Scientist: A phenylalanine near the target's N terminus sits where a strand and a helix of the binder both reach it. The target is an RQC domain-containing protein from an Erysipelotrichia bacterium, and the design is a 65-residue minibinder.

The target sequence is MNRQNKTFTFNSGYFKILHVVDNLNQNGDYPLPQGVYKILKGIVDEETKKYQDLETFGCLISYSSKKVSRYVTMLIRHEYLKKIYDPNTDDLYLQITPIGSRILNKYLKNRRSTFQKKNILKKKTIVHLSNE

The starting design is MSKKRNFIVEFEAEINGKDFDLEVEFEVEGDDYDAWVDVDGATKDDRDDIILFIYENFDEITSPN

The two are predicted to dock like this:
């Protein structure tokens, strides 16, 4: 696939995953991808019970843990998230990057604001690619 | 049985006061999509605005007109 130099873009799942990681990081917690999945799914256990009041708790129940992991991998590859090594557990934990925080803050600002600079789609051409 | 559809949209857009010529490859499966954009002359700040534009205007960008 010749997508290495292209800007990868976000659907709502990427924004929600990034938002979960940021929420946890702001509380001093650095999750594994499974921890992000539990928050998105609204699973209550010893690790997640303190996050039940988050907007993001249970906000994406349709995603499997495998899909969340794939999305996390894409966010790391494109430098919106990074891994932090913990020698005590020998695991790699998730932290939002400055780039990730910047796009997340713009996303959150746009949701809050009723004022928005007008963006205009002008000409478009759909190029159909048959992969069947 | 989920079917992936791949297609490219080429478009011009004014995004946050700047004009861009964009090529976006979409891969759509059900209600979800992945997309990759090719655009010349975008700064890092422009890149965030372009990502948000595609997200916020997905239906218009991908619908036939």

How do they fit together?

Colleague: That residue is the target's Phe10. The binder's third strand pairs with the target strand leading up to it, while its first strand pairs along target Ile120 to Val127. Its helix lies against target Phe15, Ile103, Lys106 and Tyr107. These structures, and whether binding rises or falls, are computed predictions that no measurement has confirmed.

Scientist: Binder Ala35, in the third strand, rests on target Thr9 and shares backbone hydrogen bonds with it. What does A35G do?

Colleague: It is predicted to bind far better and becomes the current lead. Gly35 pairs with target Phe10 instead, and binder Asp32 and Tyr33 gain hydrogen bonds to target Ser12. Removing the methyl group may let the strands settle together more comfortably.

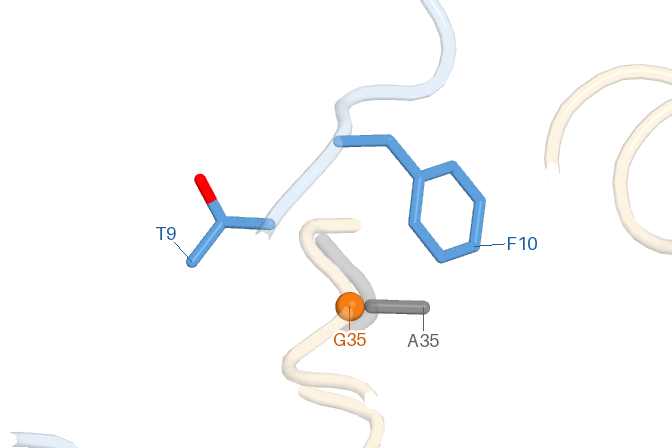
A35G beside target Thr9 and Phe10, with the old side chain gray, the new one orange and target residues blue. Here and below, any dashes link polar atoms that lie close in one sampled model; the text counts only contacts that most of the models share.

Scientist: What about E25H with N65W? Binder Glu25 touches target Met1 and forms a salt bridge with Arg3, while binder Asn65 grazes target Lys124.

Colleague: That candidate ranks lower. His25 only brushes target Phe10, and Trp65 finds no lasting partner. Losing the salt bridge is a plausible cause, though either substitution could contribute.

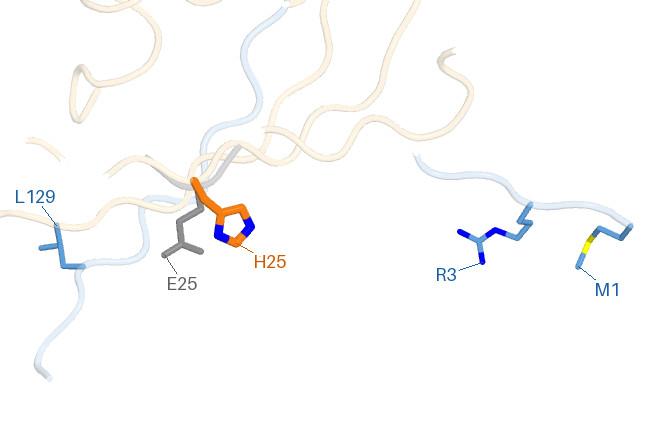
E25H with target Met1, Arg3 and Leu129.

Scientist: Binder Ala13, in the first strand, lightly touches target Ile120, Leu121 and Lys122. How does A13L fare?

Colleague: It is expected to hurt. Leu13 reaches target Asn119, but hydrogen bonds from binder Glu12 to target Lys123 and binder Asn16 to target Asn119 disappear. The extra bulk probably disturbs the strand pairing.

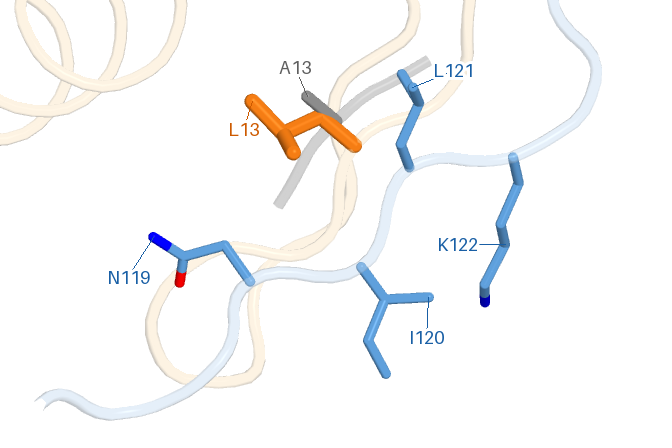
A13L beside target Asn119 through Lys122.

Scientist: In the binder's tail, Ser63 hydrogen-bonds to target Lys124 through both backbone and side chain. And S63A?

Colleague: It ranks about level, so serine stays. Ala63 keeps the backbone bond, suggesting that the hydroxyl adds little.

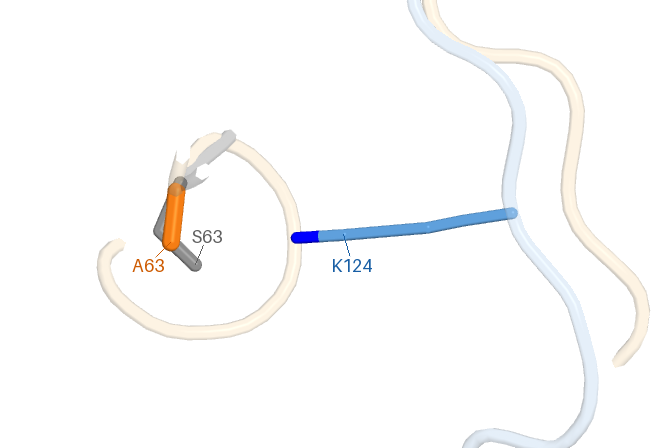
S63A next to target Lys124.

Scientist: Asp49, on the binder's helix, forms a salt bridge with target Lys106. What happens with D49F?

Colleague: Predicted binding hardly changes, and the substitution is not kept. Phe49 lies against the same lysine, so contact with its hydrocarbon stem may offset the lost charge pair.

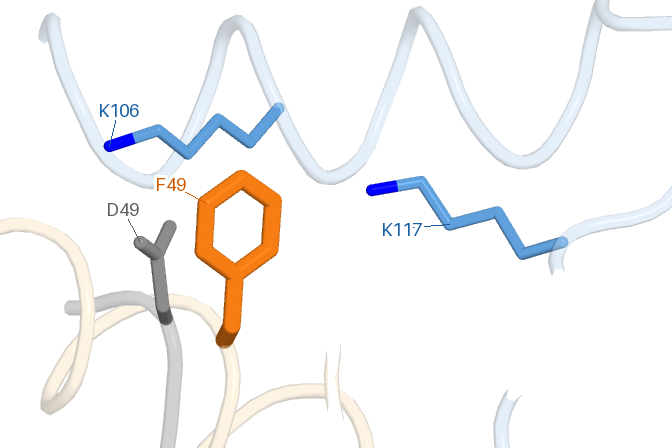
D49F with target Lys106 and Lys117.

Scientist: Further along that helix, Ile61 rests on target Leu121. What about I61M?

Colleague: It is predicted to destabilize the complex. Met61 leaves that leucine and only skims target Lys124. Branched isoleucine probably fits this hydrophobic spot better than flexible methionine.

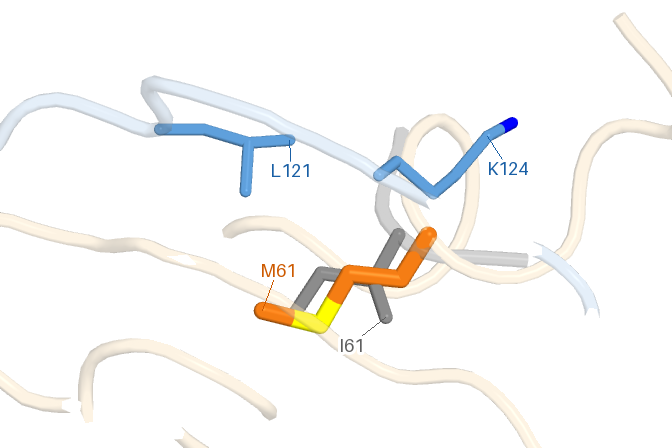
I61M near target Leu121 and Lys124.

Scientist: Take E10M with E25Q. Binder Glu10 pairs its backbone with target Thr125, and binder Glu25 contacts target Met1 and Arg3.

Colleague: Together they are predicted to bind worse. Met10 preserves the backbone pairing, while Gln25 moves to target Leu129. Glutamine resembles glutamate without the charge, which points toward the missing salt bridge, although Met10 may share the blame.

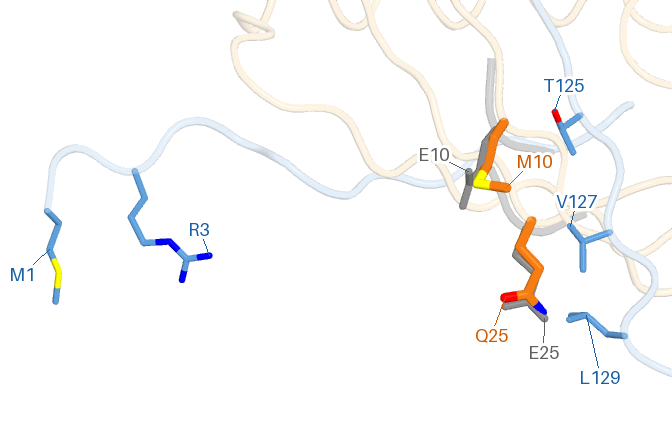
E10M and E25Q with target Met1, Arg3, Thr125, Val127 and Leu129.

Scientist: Binder Glu14 makes a backbone hydrogen bond with target Ile120. What does E14Y do?

Colleague: It is expected to make little difference and is set aside. Tyrosine makes the same bond, as one might expect for a main-chain contact.

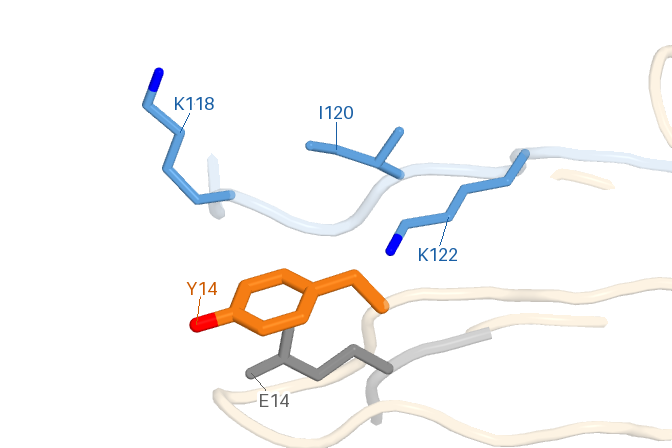
E14Y alongside target Lys118, Ile120 and Lys122.

Scientist: And E25V alone, replacing the binder glutamate that meets target Met1 and Arg3?

Colleague: It ranks lower. Val25 makes only faint contact with target Phe10, and binder Val37 loses its backbone bond to target Thr7, as it does in the histidine and glutamine candidates. This substitution isolates the position and suggests that the salt bridge helps hold the target's N-terminal segment in place.

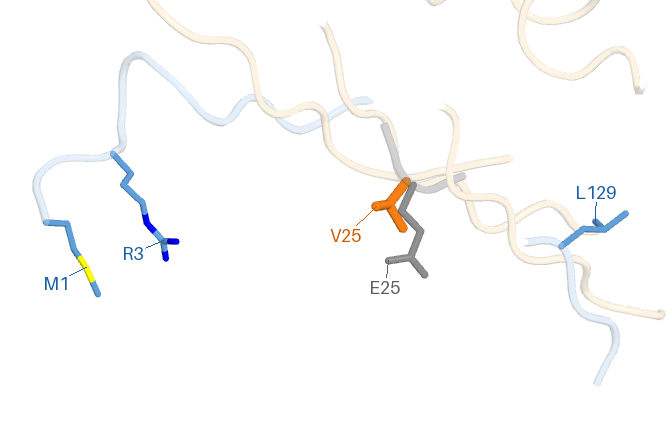
E25V with target Met1, Arg3 and Leu129.

Scientist: Binder Tyr33 touches target Phe10 and Ser12, bonding to the latter through its backbone, and binder Ile50 touches target Phe8. How about Y33E with I50V?

Colleague: The candidate ranks about the same, and neither is kept. Glu33 makes a backbone bond to target Asn11, while Val50 has no consistent contact. New salt bridges, including binder Asp31 to target Lys67, may compensate for the lost packing.

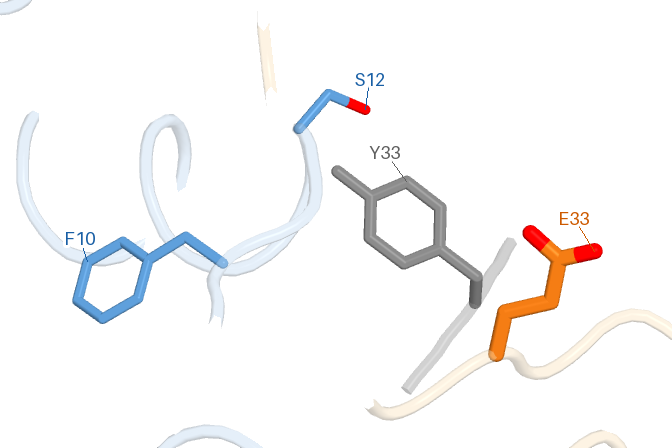
Y33E beside target Phe10 and Ser12.

Scientist: Back at binder Ala13, just within reach of target Ile120 to Lys122, what does A13R do?

Colleague: It is predicted to bind far worse. Arg13 lies against target Ile120, but binder Glu12, Glu14 and Asn16 each lose a backbone hydrogen bond. As with leucine, size seems to disrupt the pairing, and a positive charge beside this lysine-rich stretch may add to the cost.

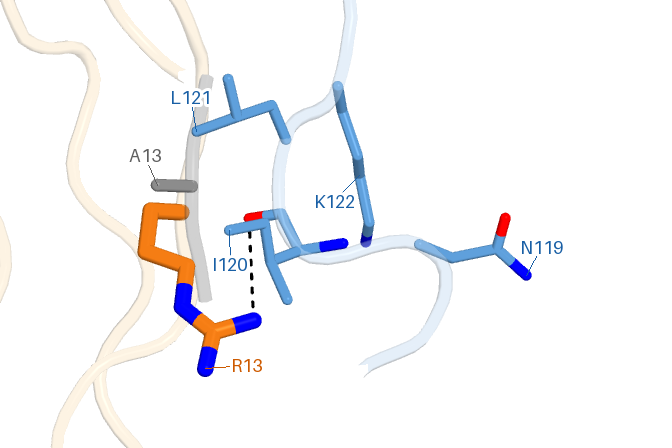
A13R beside target Asn119 through Lys122.

Scientist: What about Y33W with R47N? Binder Tyr33 sits on target Phe10 and Ser12, and binder Arg47 touches target Phe8 and His78, hydrogen-bonding to the histidine's backbone.

Colleague: Predicted binding is essentially unchanged, so the current lead still carries only A35G. Trp33 spreads over target Thr9, Phe10 and Asn11, and Asn47 meets target Thr7. This looks like an even exchange of contacts.

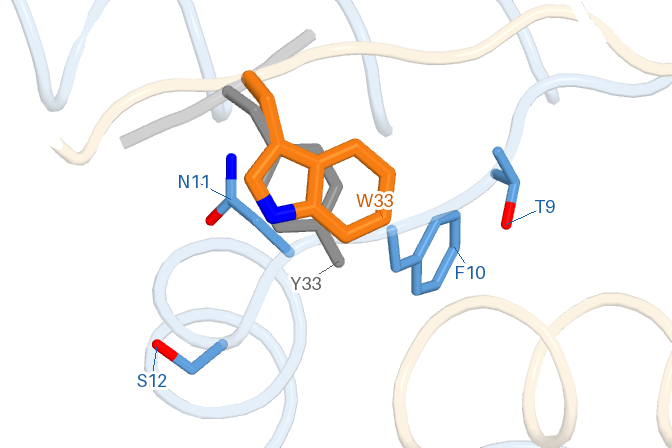
Y33W with target Thr9 through Ser12.

Scientist: Consider N6T with V37F. Binder Asn6 pairs its backbone with target Leu129. Binder Val37 pairs with target Thr7 and Phe8 and leans on Phe8 and Phe10.

Colleague: The pair is predicted to stabilize the complex, and both join the current lead. Thr6 pairs with target Ser130, while Phe37 keeps the bond to target Thr7 and covers Thr7 and Thr9. Binder Glu12 also gains a salt bridge to target Lys123. The ring may suit the threonines' surface, but neither substitution can be credited alone.

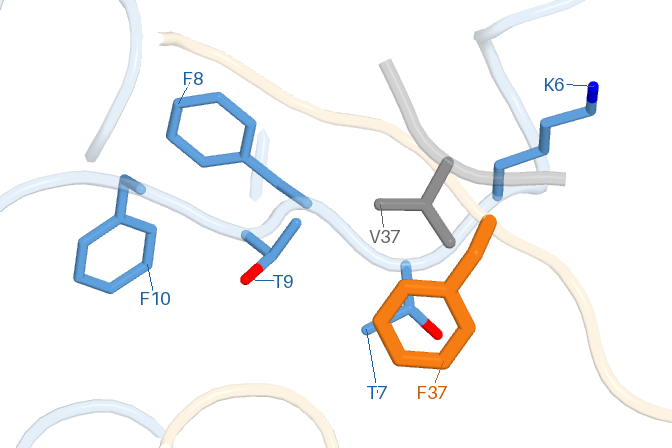
V37F along target Lys6 through Phe10.

Scientist: With binder Phe37 now on target Thr7 and Thr9, what does F37Y do?

Colleague: It is expected to hurt. Tyr37 keeps the same partners, so the local contacts don't explain the result. The hydroxyl may be awkward to accommodate, and the binder's Glu12 loses its salt bridge elsewhere.

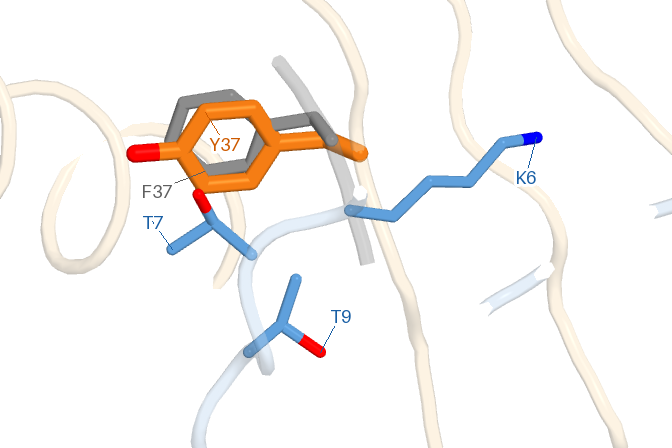
F37Y with target Lys6, Thr7 and Thr9.

Scientist: And T6K with I15N? Binder Thr6 bonds through its backbone to target Ser130, and binder Ile15 grazes target Asn119.

Colleague: That candidate ranks lower. The new lysine forms a salt bridge with target Glu132 but gives up the backbone pairing, and Asn15 remains in slight contact with target Asn119. The lost pairing could be responsible, as could asparagine's poor fit to strands.

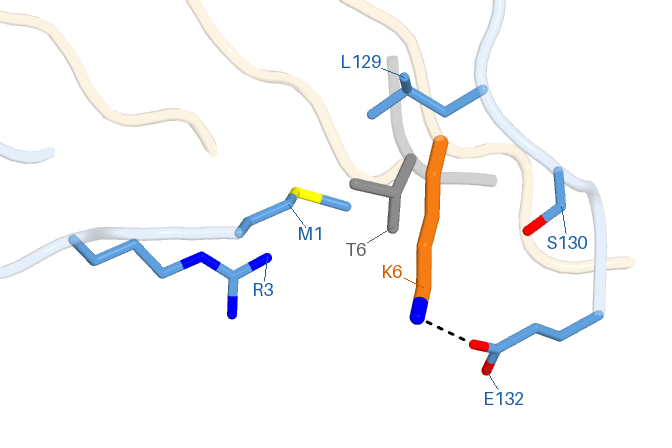
T6K with target Met1, Arg3, Leu129, Ser130 and Glu132.

Scientist: Binder Glu14 pairs with target Ile120, while binder Glu60 touches target Leu121 and bonds through its backbone to Lys124. What about E14D with E60N?

Colleague: They are expected neither to help nor to hurt, and are not carried forward. Asn60 loses the leucine contact, but both backbone bonds survive, which may be what matters here.

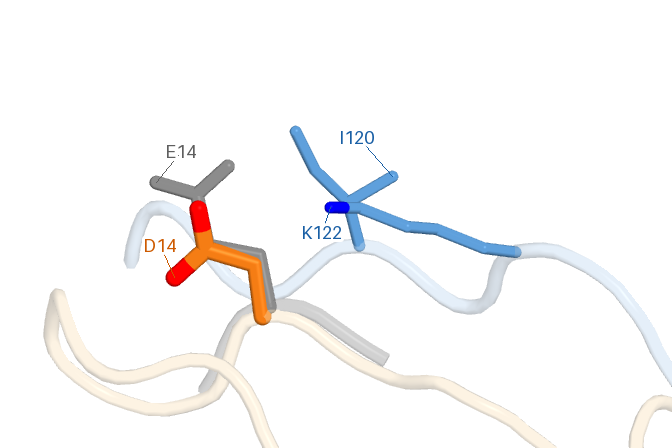
E14D near target Ile120 and Lys122.

Scientist: How does E10R with F37I fare? Binder Glu10 pairs with target Thr125 and touches Val127, and binder Phe37 covers target Thr7 and Thr9.

Colleague: It is predicted to bind worse. Both positions keep their backbone bonds and Ile37 still meets the threonines, but Arg10 loses target Val127. A positive charge near the target's lysines or the missing ring could be the cause, and the two cannot be separated.

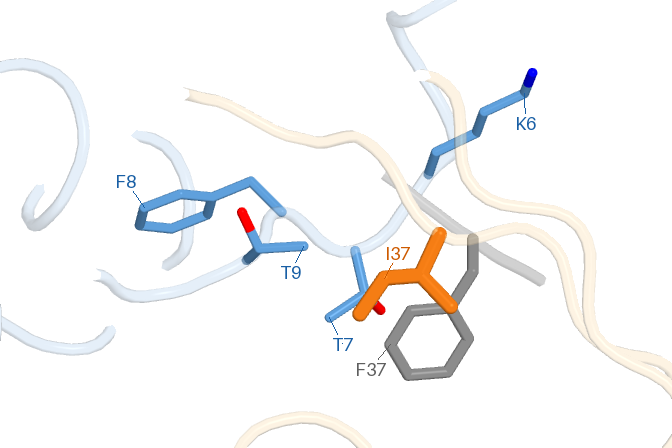
F37I along target Lys6 through Thr9.

Scientist: Tyr55, on the binder's helix, lies against target Asn11, Ser12, Phe15 and Tyr107. What does Y55E do?

Colleague: It is expected to help and becomes the current lead. Glu55 keeps target Asn11 and Ser12 but loses both aromatic partners, so the contacts don't explain the gain. Added negative charge may suit this basic target, though Glu55 shows no salt bridge.

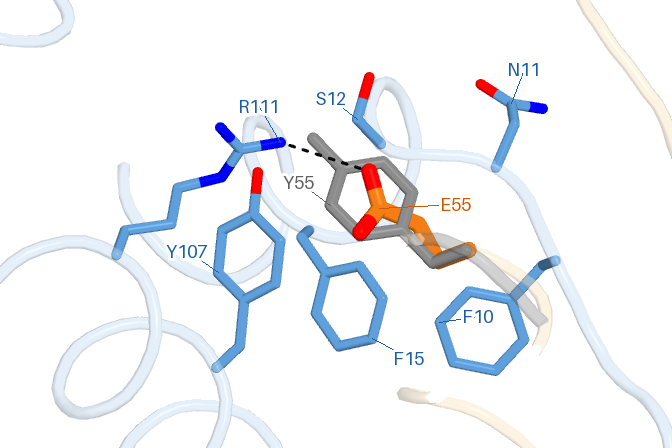
Y55E with target Phe10, Asn11, Ser12, Phe15, Tyr107 and Arg111.

Scientist: Which design ranks highest overall?

Colleague: The one carrying N6T, A35G, V37F and Y55E. It is predicted to bind far better than the start, with a confidently modelled interface. In that model, Gly35 pairs with target Thr9, so its earlier shift to Phe10 may not be essential.

Its sequence is MSKKRTFIVEFEAEINGKDFDLEVEFEVEGDDYDGWFDVDGATKDDRDDIILFIEENFDEITSPN

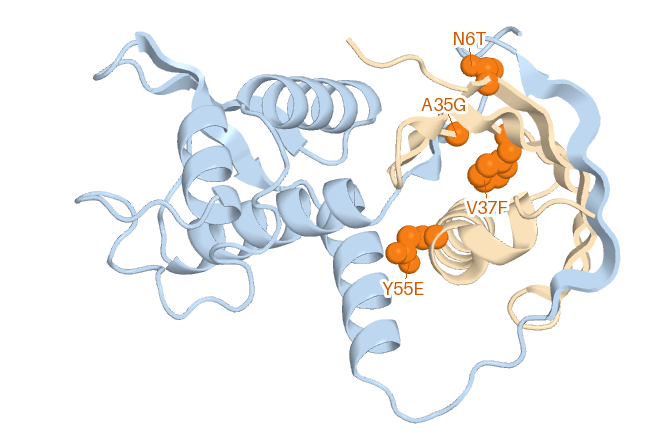
The whole final complex, with the target pale blue, the binder pale orange and side chains that differ from the start as orange spheres.

Scientist: So what does this target want from a binder?

Colleague: The predictions favor backbone pairing with both target strands, supported by side chains that leave it undisturbed. Along target Thr7 to Phe10, they favor glycine over alanine at binder position 35 and phenylalanine over tyrosine at 37. Along target Ile120 to Val127, they favor a small residue at binder position 13, while 14 tolerates different side chains. Threonine at binder position 6 is supported only together with Phe37.

Around those strands, they favor acidic binder residues, particularly Glu25 facing target Arg3 and glutamate at 55, along with binder Ile61 against target Leu121. They argue against bulk at binder position 13, losing the charge at 25 and methionine at 61. Every candidate adding lysine or arginine also ranks lower, although size or a second substitution could account for each case.